Recognition of CheX by a helical minibinder

A phenylalanine on a loop of CheX, a chemotaxis phosphatase from Desulfuromonadia, was the landmark of the site addressed by a 63-residue minibinder. All structures and binding outcomes described here were predicted by computation, and none came from an experiment.

Target sequence: MKEHDPFYLAMIKAASQTFENMAFMEVMEHFNPAYEIPADEVVWNSLQVNDPVQGEIRLAVAKTCLKTLTGTIFGIAEDEITSTQMNDILNELLNTIVGLFLTNLCADDQEYKMGLPALGEGELPEVDAQTVSWKLMSSEEDALHIFATGTSLVALNNH

Starting binder sequence: SREEVERLVDEYRSILREKLEKNGETKNVEKMLRKLDAFASSGFGDLDEAAARLRWHIRIAKR

This is the structural model for those sequences.
């Protein structure tokens, strides 16, 4: 049921296009929907959406996945990768995903105001009635988990 | 323009090969070279989008 909703599909399209463009990787639903990224390996960032709706979108990946992705994009050895470069890639991924997601859902002339990004490790939010989650993976079988929370943001699902 | 996309492919490939020569065996650079060659063989799809992708990657690789 939710796999056919425009809201749900809009995020899959946004993530797929982003990873295809930035990493030449396909994105699909995870073959094991019960898979969880281990807490000691997970890194995430989030972006606030503040106008006309309010909510938060979060991207979570394994540290090893982000490190490999960063090294591939910058064209450098993994022992040369800095935390700044990793954070830049994680931020660019989420910024691009959120922009495409909102564009896919909303009228062409609708603009959204985005707040500052945040970064974190571990402790992913649990899914509740106010949170929509996407359990995805790349063509290299790395888990890509996305969460959207906030009553007015999630309410776009009903419009 | 296909000519511009092909030029950008050549430019990015040259940057990646230079990185490989300077840094020795680098599996990440070799991986991107394979992905780039596969992309170039695919016929590119939308040419404006292909050009934008390649320009972004070139910009990142030069940083």
């Amino acid at each position: 049921m939710k796999e056919h909703d425009p809201f749900y599909l809009a995020m899959i399209k946004a993530a797929s296009q982003t990873f295809e463009n930035m990493a030449f990787m396909e994105v699909m639903e995870h073959f094991n929907p019960a898979y969880e990224i281990p807490a000691d390996e997970v890194v995430w960032n989030s972006l606030q959406v503040n106008d006309p709706v309010q909510g938060e979108i979060r991207l979570a990946v394994a540290k090893t996945c982000l490190k490999t992705l960063t090294g591939t994009i910058f064209g450098i050895a993994e022992d040369e990768i800095t935390s700044t470069q990793m954070n830049d890639i994680l931020n660019e991924l989420l910024n691009t995903i959120v922009g495409l997601f909102l564009t896919n859902l909303c009228a062409d002339d609708q603009e959204y105001k985005m707040g500052l990004p945040a970064l974190g490790e571990g402790e992913l939010p649990e899914v509740d009635a106010q949170t929509v989650s996407w359990k995805l993976m790349s063509s290299e079988e790395d888990a890509l988990h996305i969460f959207a929370t906030g009553t007015s943001l999630v309410a776009l699902n009903n419009h | 323009s296909r000519e511009e996309v092909e030029r950008l492919v050549d430019e990015y490939r040259s940057i990646l090969r230079e990185k490989l020569e300077k840094n020795g065996e680098t599996k990440n650079v070799e991986k991107m070279l394979r992905k780039l060659d596969a992309f170039a063989s695919s016929g590119f799809g939308d040419l404006d989008e292909a050009a934008a992708r390649l320009r972004w990657h070139i910009r990142i690789a030069k940083r």

That phenylalanine, target Phe24, was surrounded by Met32, Lys35 and Phe39 from the binder's second helix and Arg53 and His57 from its third. Beside it, a helix end and loop spanning target Gly71 to Ile76 met side chains from all three binder helices. Each variant was made from the current lead, initially the starting design. Residues below belong to the binder unless assigned to the target.

1. The binder bearing His57→Lys, in the third helix, was predicted to underperform the starting design by a wide margin. Histidine had hydrogen-bonded to the backbone of target Asn21 and Met22 while resting against target Met22 and Phe24. The variant could not be placed reliably, suggesting that a flexible cation was a poor substitute for a compact polar ring.

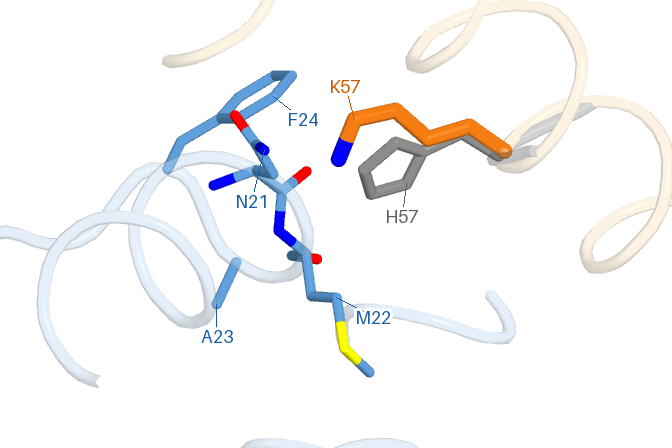
His57→Lys is overlaid on the earlier pose, with the old side chain gray, the new one orange and target Asn21, Met22, Ala23 and Phe24 blue. These views use one predicted model apiece and draw its polar contacts as dashes; the description keeps to bonds found in a majority of the models.

2. With Arg53→His in the third helix, predicted affinity decreased relative to the current lead. Arginine had lain along target Asn21 and Phe24 and hydrogen-bonded to the backbone of target Glu20. Histidine may have been too short to do likewise, although no dependable pose emerged to show this.

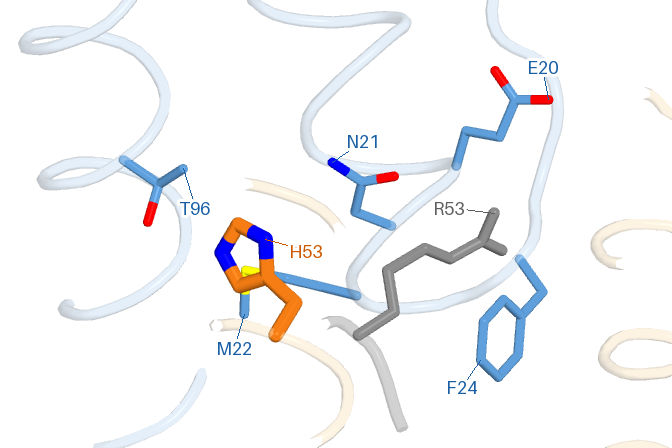
Arg53→His is shown with target Glu20, Asn21, Met22, Phe24 and Thr96.

3. The computed affinity conferred by Tyr12→Ile and Arg63→Tyr trailed far behind that of the current lead. Tyr12, in the first helix, had grazed target Ile73, and the terminal Arg63 had formed a salt bridge with target Asp88. Tyrosine could not supply that charge, but the binding geometry was uncertain and neither substitution could be blamed alone.

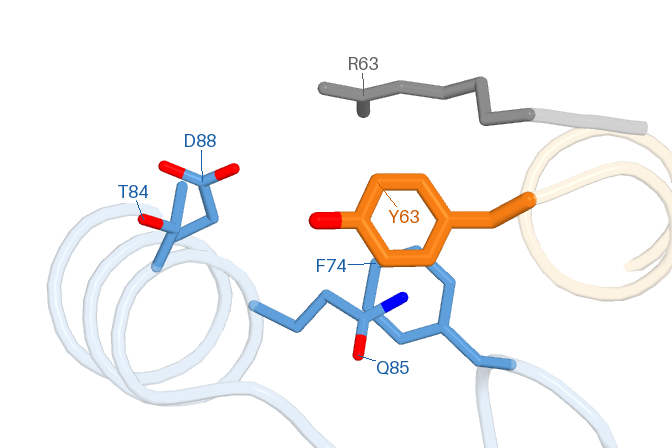
Arg63→Tyr is overlaid on the earlier pose near target Phe74, Thr84, Gln85 and Asp88.

4. Asn23→His in the first helix and Ile60→Met in the third were flagged for a predicted affinity gain. Position 23 still only brushed target Glu80, position 60 still lay against target Ile73 and Phe74, and Lys31 lost its packing with target Thr72. Flexible methionine may have fitted the hydrophobic patch better, but the contacts did not reveal which substitution helped. Both were carried forward in the new lead.

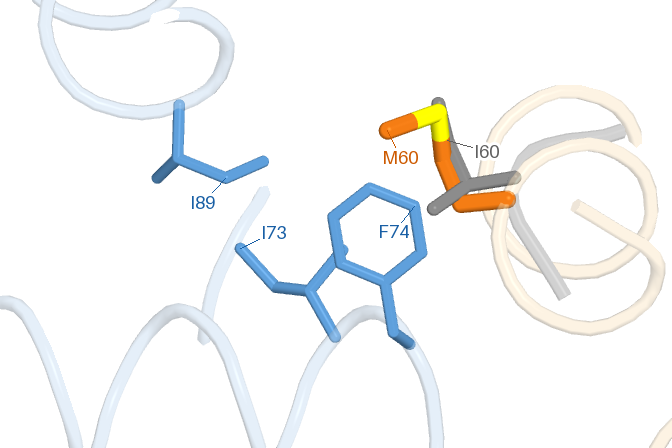
Ile60→Met is shown with target Ile73, Phe74 and Ile89.

5. The binder bearing Lys19→Ala, in the first helix, was predicted to fall far short of the current lead. Lysine had covered target Gly75 and hydrogen-bonded to the backbone of target Phe74. Alanine left the complex poorly defined, plausibly because a methyl group offered neither the reach nor a donor for the exposed backbone.

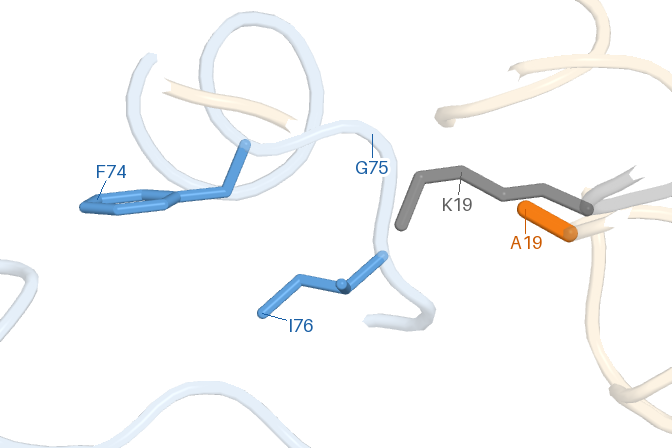
Lys19→Ala is shown with target Phe74, Gly75 and Ile76.

6. With Tyr12→Ala and Met32→Leu, modelled affinity decreased. Leucine preserved the second helix's contacts with target Phe24 and Thr72, whereas alanine gave up the tyrosine's light touch on target Ile73. Elsewhere, His23 gained a hydrogen bond to target Glu80, and Arg53 ceased to lie against target Glu20. The effects of the two substitutions could not be separated.

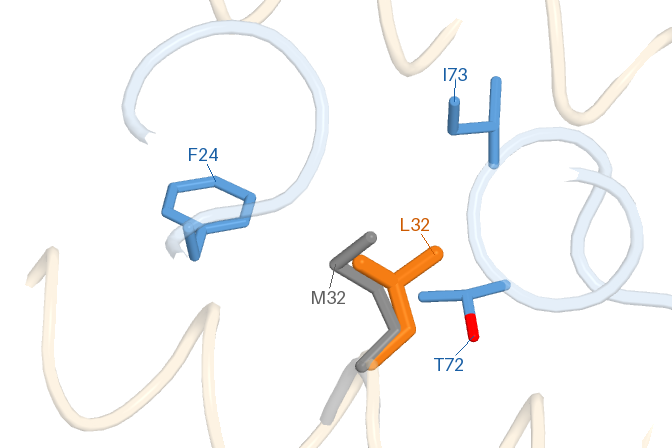
Met32→Leu is shown with target Phe24, Thr72 and Ile73.

7. The predicted affinity conferred by Asn28→Ala, in the second helix, trailed that of the current lead. Asparagine had sat against target Gly71 and Thr72 and hydrogen-bonded to the backbone of target Ile76. Alanine kept only the glycine contact, so the amide had probably helped to fasten this loop.

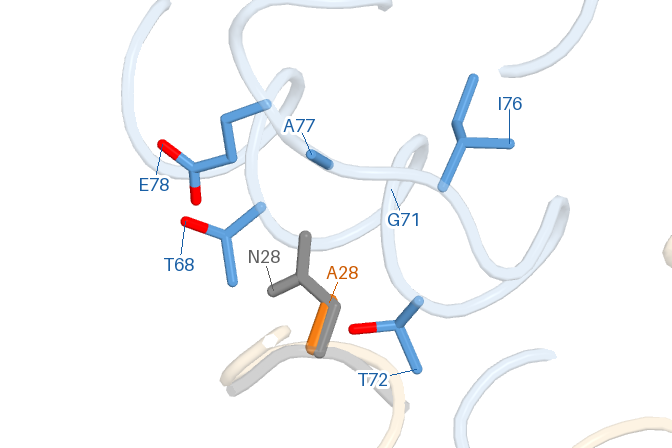
Asn28→Ala is shown with target Gly71, Thr72, Ile76 and their neighbours.

8. Thr26→Ile, in the loop between the first two helices, registered a predicted gain in affinity. Threonine had contacted target Ala77, and isoleucine reached target Ile76 as well. Exchanging a hydroxyl for a larger hydrocarbon branch presumably buried more nonpolar surface. This variant became the current lead.

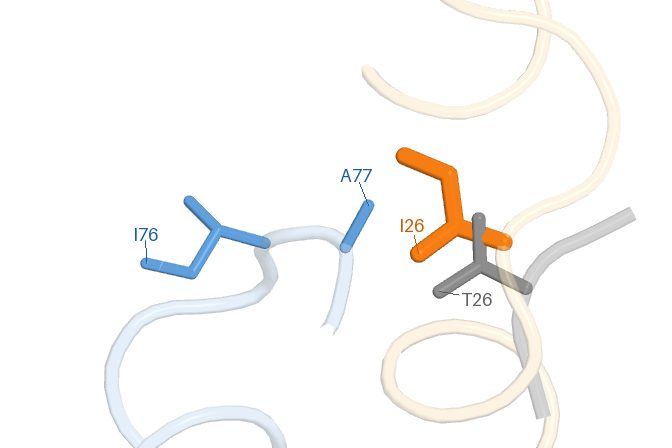
Thr26→Ile is shown with target Ile76 and Ala77.

9. The binder bearing Ala61→Val, in the third helix, was predicted to outperform the current lead. Alanine had skimmed target Ile73 and Phe74, and valine extended this faint contact to target Gly75, while Lys19 lost its hydrogen bond to the backbone of target Phe74. Valine may have filled a small gap, though the contacts hardly explained the gain. The substitution was retained.

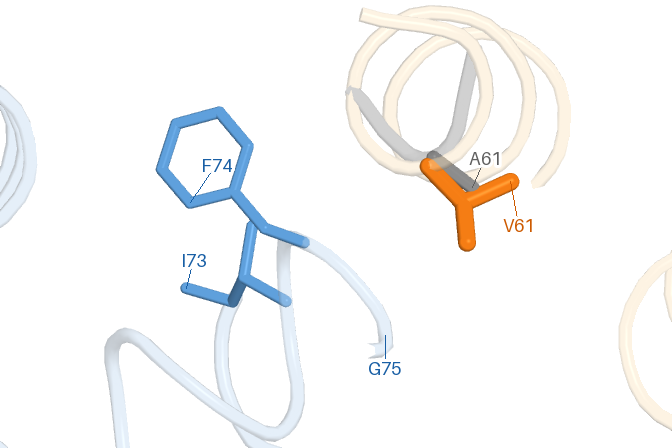
Ala61→Val is shown with target Ile73, Phe74 and Gly75.

10. With Arg17→Glu in the first helix, computed affinity roughly matched that of the current lead. Neither side chain engaged the target consistently, which probably explained the tolerance of a reversed charge. The substitution was not kept.

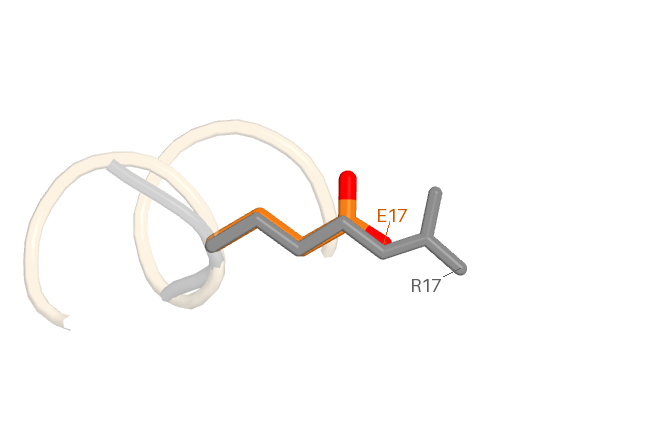
Arg17→Glu is shown with no target residue near enough to draw.

11. The modelled affinity conferred by Met60→Leu fell below that of the current lead. Methionine had spanned target Ile73 and Phe74, but leucine reached only the former, and Lys31 lost its packing with target Thr72, which the lead had regained. An unbranched chain appeared to suit this patch, consistent with the earlier replacement of isoleucine.

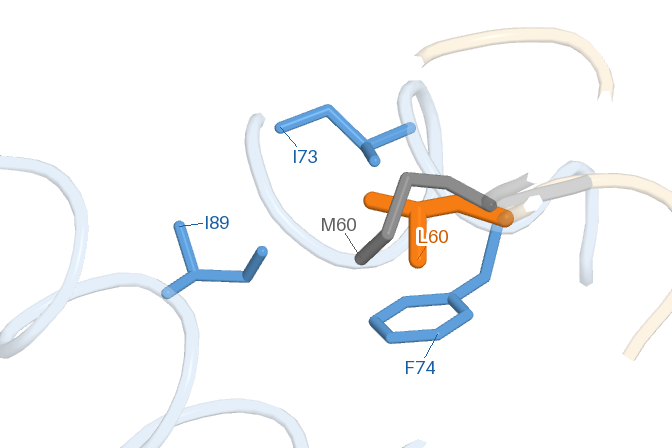
Met60→Leu is shown with target Ile73, Phe74 and Ile89.

12. Val29→Gln and Lys35→Val, both in the second helix, were flagged for a large predicted affinity loss. Val29 had rested on target Gly75. Lys35 had lain against target Phe24, hydrogen-bonded to the backbone of target Ala23 and Phe24, and formed a salt bridge with target Glu140. Neither replacement held a lasting contact, and the binder docked differently. Losing the lysine's network was a plausible cause, but was not tested alone.

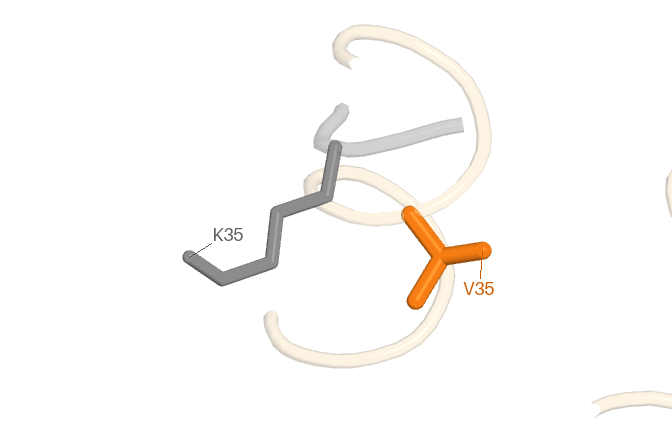
Lys35→Val is shown with the old binder overlaid on the new pose and no target residue near enough to draw.

13. The binder bearing His57→Leu was predicted to underperform the current lead severely. Leucine still met target Phe24, but lost the contact with target Met22 and the hydrogen bond to the backbone of target Asn21. Lys19 and Lys35 also lost backbone hydrogen bonds, and new contacts from Trp56 to target Glu92 and Arg63 to target Asp88 evidently did not compensate. Hydrophobic bulk alone seemed insufficient here.

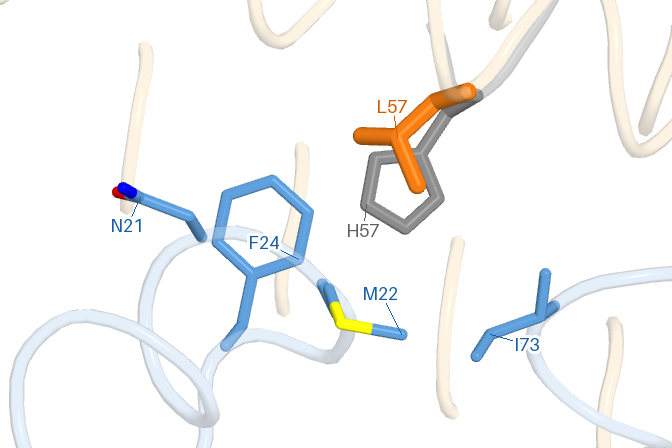
His57→Leu is shown with target Asn21, Met22, Phe24 and Ile73.

14. With Trp56→Glu in the third helix, predicted affinity dropped sharply. The indole had covered target Met22 and Ile73, linking the two parts of the site. Glutamate abandoned those contacts and placed a negative charge near target Glu92, so charge repulsion probably compounded the loss of hydrophobic burial.

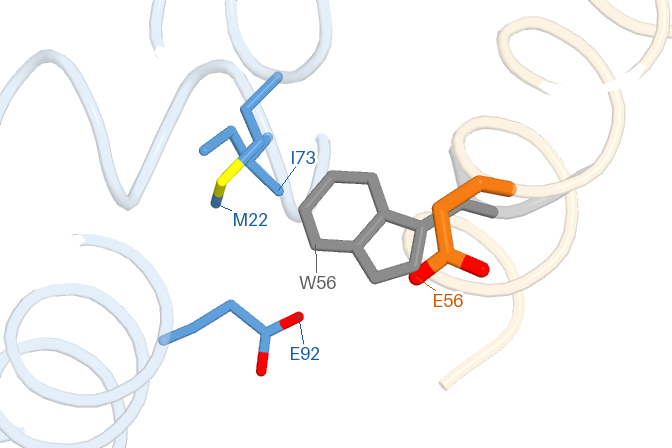
Trp56→Glu is shown with target Met22, Ile73 and Glu92.

15. The computed affinity conferred by Arg17→Glu together with Ala52→Glu, in the third helix, about equalled that of the current lead. Neither position made persistent target contact before or after, suggesting that added negative charge was tolerated away from the interface. The lead was unchanged.

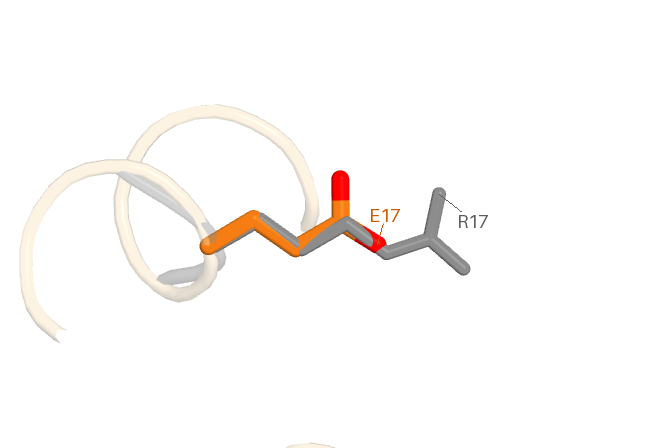
Arg17→Glu is shown in the double variant, with no target residue near enough to draw.

16. Val61→Trp registered a large predicted loss of affinity. Valine had lightly contacted target Ile73, Phe74 and Gly75, whereas tryptophan yielded no trustworthy placement. Given the earlier gain over alanine, the space seemed to admit a small branched group but not an indole.

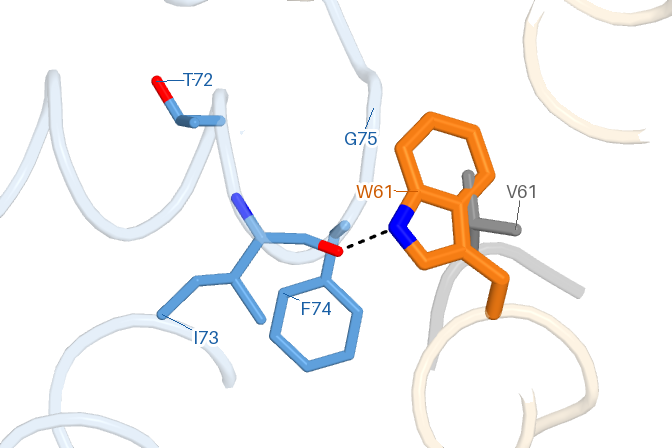
Val61→Trp is shown with target Thr72, Ile73, Phe74 and Gly75.

17. The binder bearing Phe39→Trp and His57→Ile was predicted to perform far below the current lead. Position 39 stayed against target Phe24. Isoleucine met target Met22 and Ile73 but lacked the histidine's backbone hydrogen bond and its contact with target Phe24. The binder shifted, bringing Arg53 to target Glu92 and Thr96, while Lys19, Ile26 and Asn28 lost interactions along target Gly75 to Ala77. The result echoed the other His57 replacements, although Trp39 may have contributed.

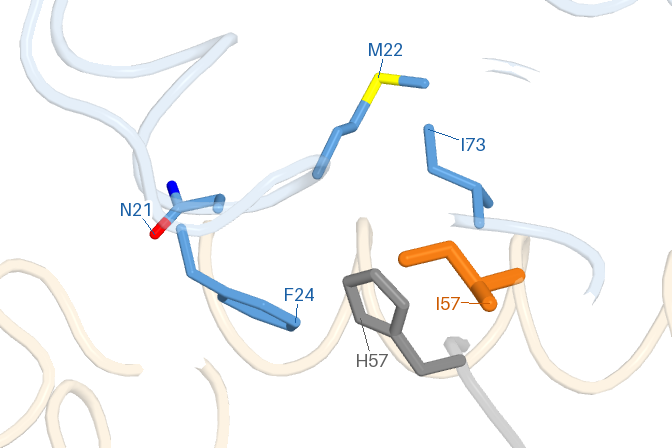
His57→Ile is shown with target Asn21, Met22, Phe24 and Ile73.

18. With Tyr12→Val, modelled affinity decreased greatly. Tyrosine had made only glancing contact with target Thr72, and valine made none that persisted. However, Ile26 also parted from target Ile76, and Asn28 and Lys31 from target Thr72. The ring may therefore have braced the binder's contact surface, in keeping with the losses in both double variants that removed it.

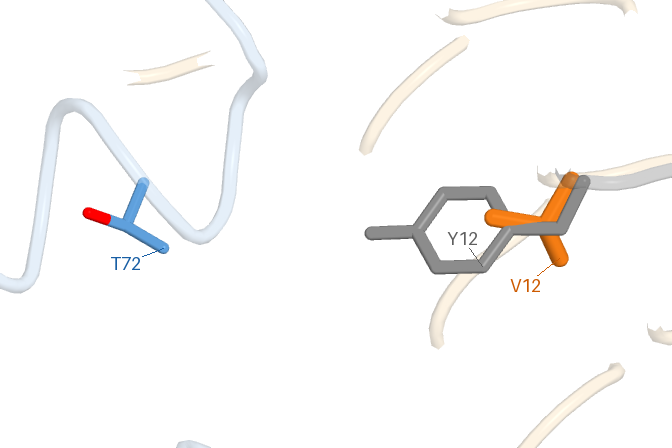
Tyr12→Val is shown with target Thr72.

The best design was variant 9, which carried Asn23→His, Thr26→Ile, Ile60→Met and Ala61→Val. It was predicted to bind far better than the starting design, and its interface was modelled with confidence.

Final binder sequence: SREEVERLVDEYRSILREKLEKHGEIKNVEKMLRKLDAFASSGFGDLDEAAARLRWHIRMVKR

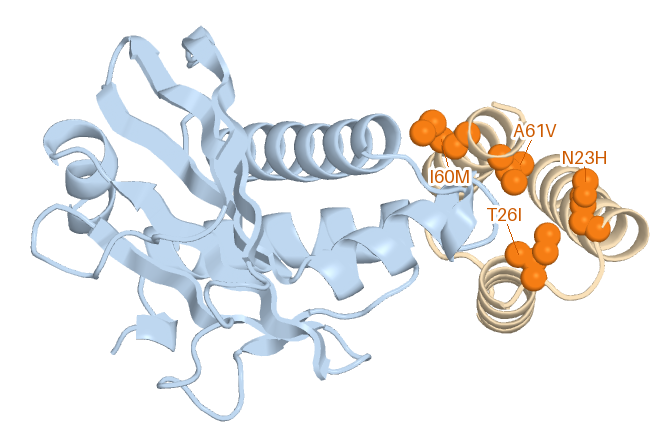
The final complex is shown with the target pale blue, the binder pale orange and the side chains that differ from the start as orange spheres.

Overall, the predictions favored a binder that combined nonpolar cover with hydrogen bonds to the target's exposed backbone. Around target Phe24, this meant Met32 and Phe39 for packing, a histidine at 57 that could both pack and hydrogen-bond, and long cationic side chains at 35 and 53, which also paired with target Glu140 and Glu20, respectively. Along target Gly71 to Ala77, they favored polar donors at 19 and 28, isoleucine at 26, flexible methionine at 60 and modestly sized valine at 61, with Trp56 bridging the two regions and Tyr12 apparently lending support. They disfavored lysine or aliphatic residues at 57, shortened donors, an acid near target Glu92, great bulk at 61 and removal of the ring at 12, while acids at 17 and 52 made little difference.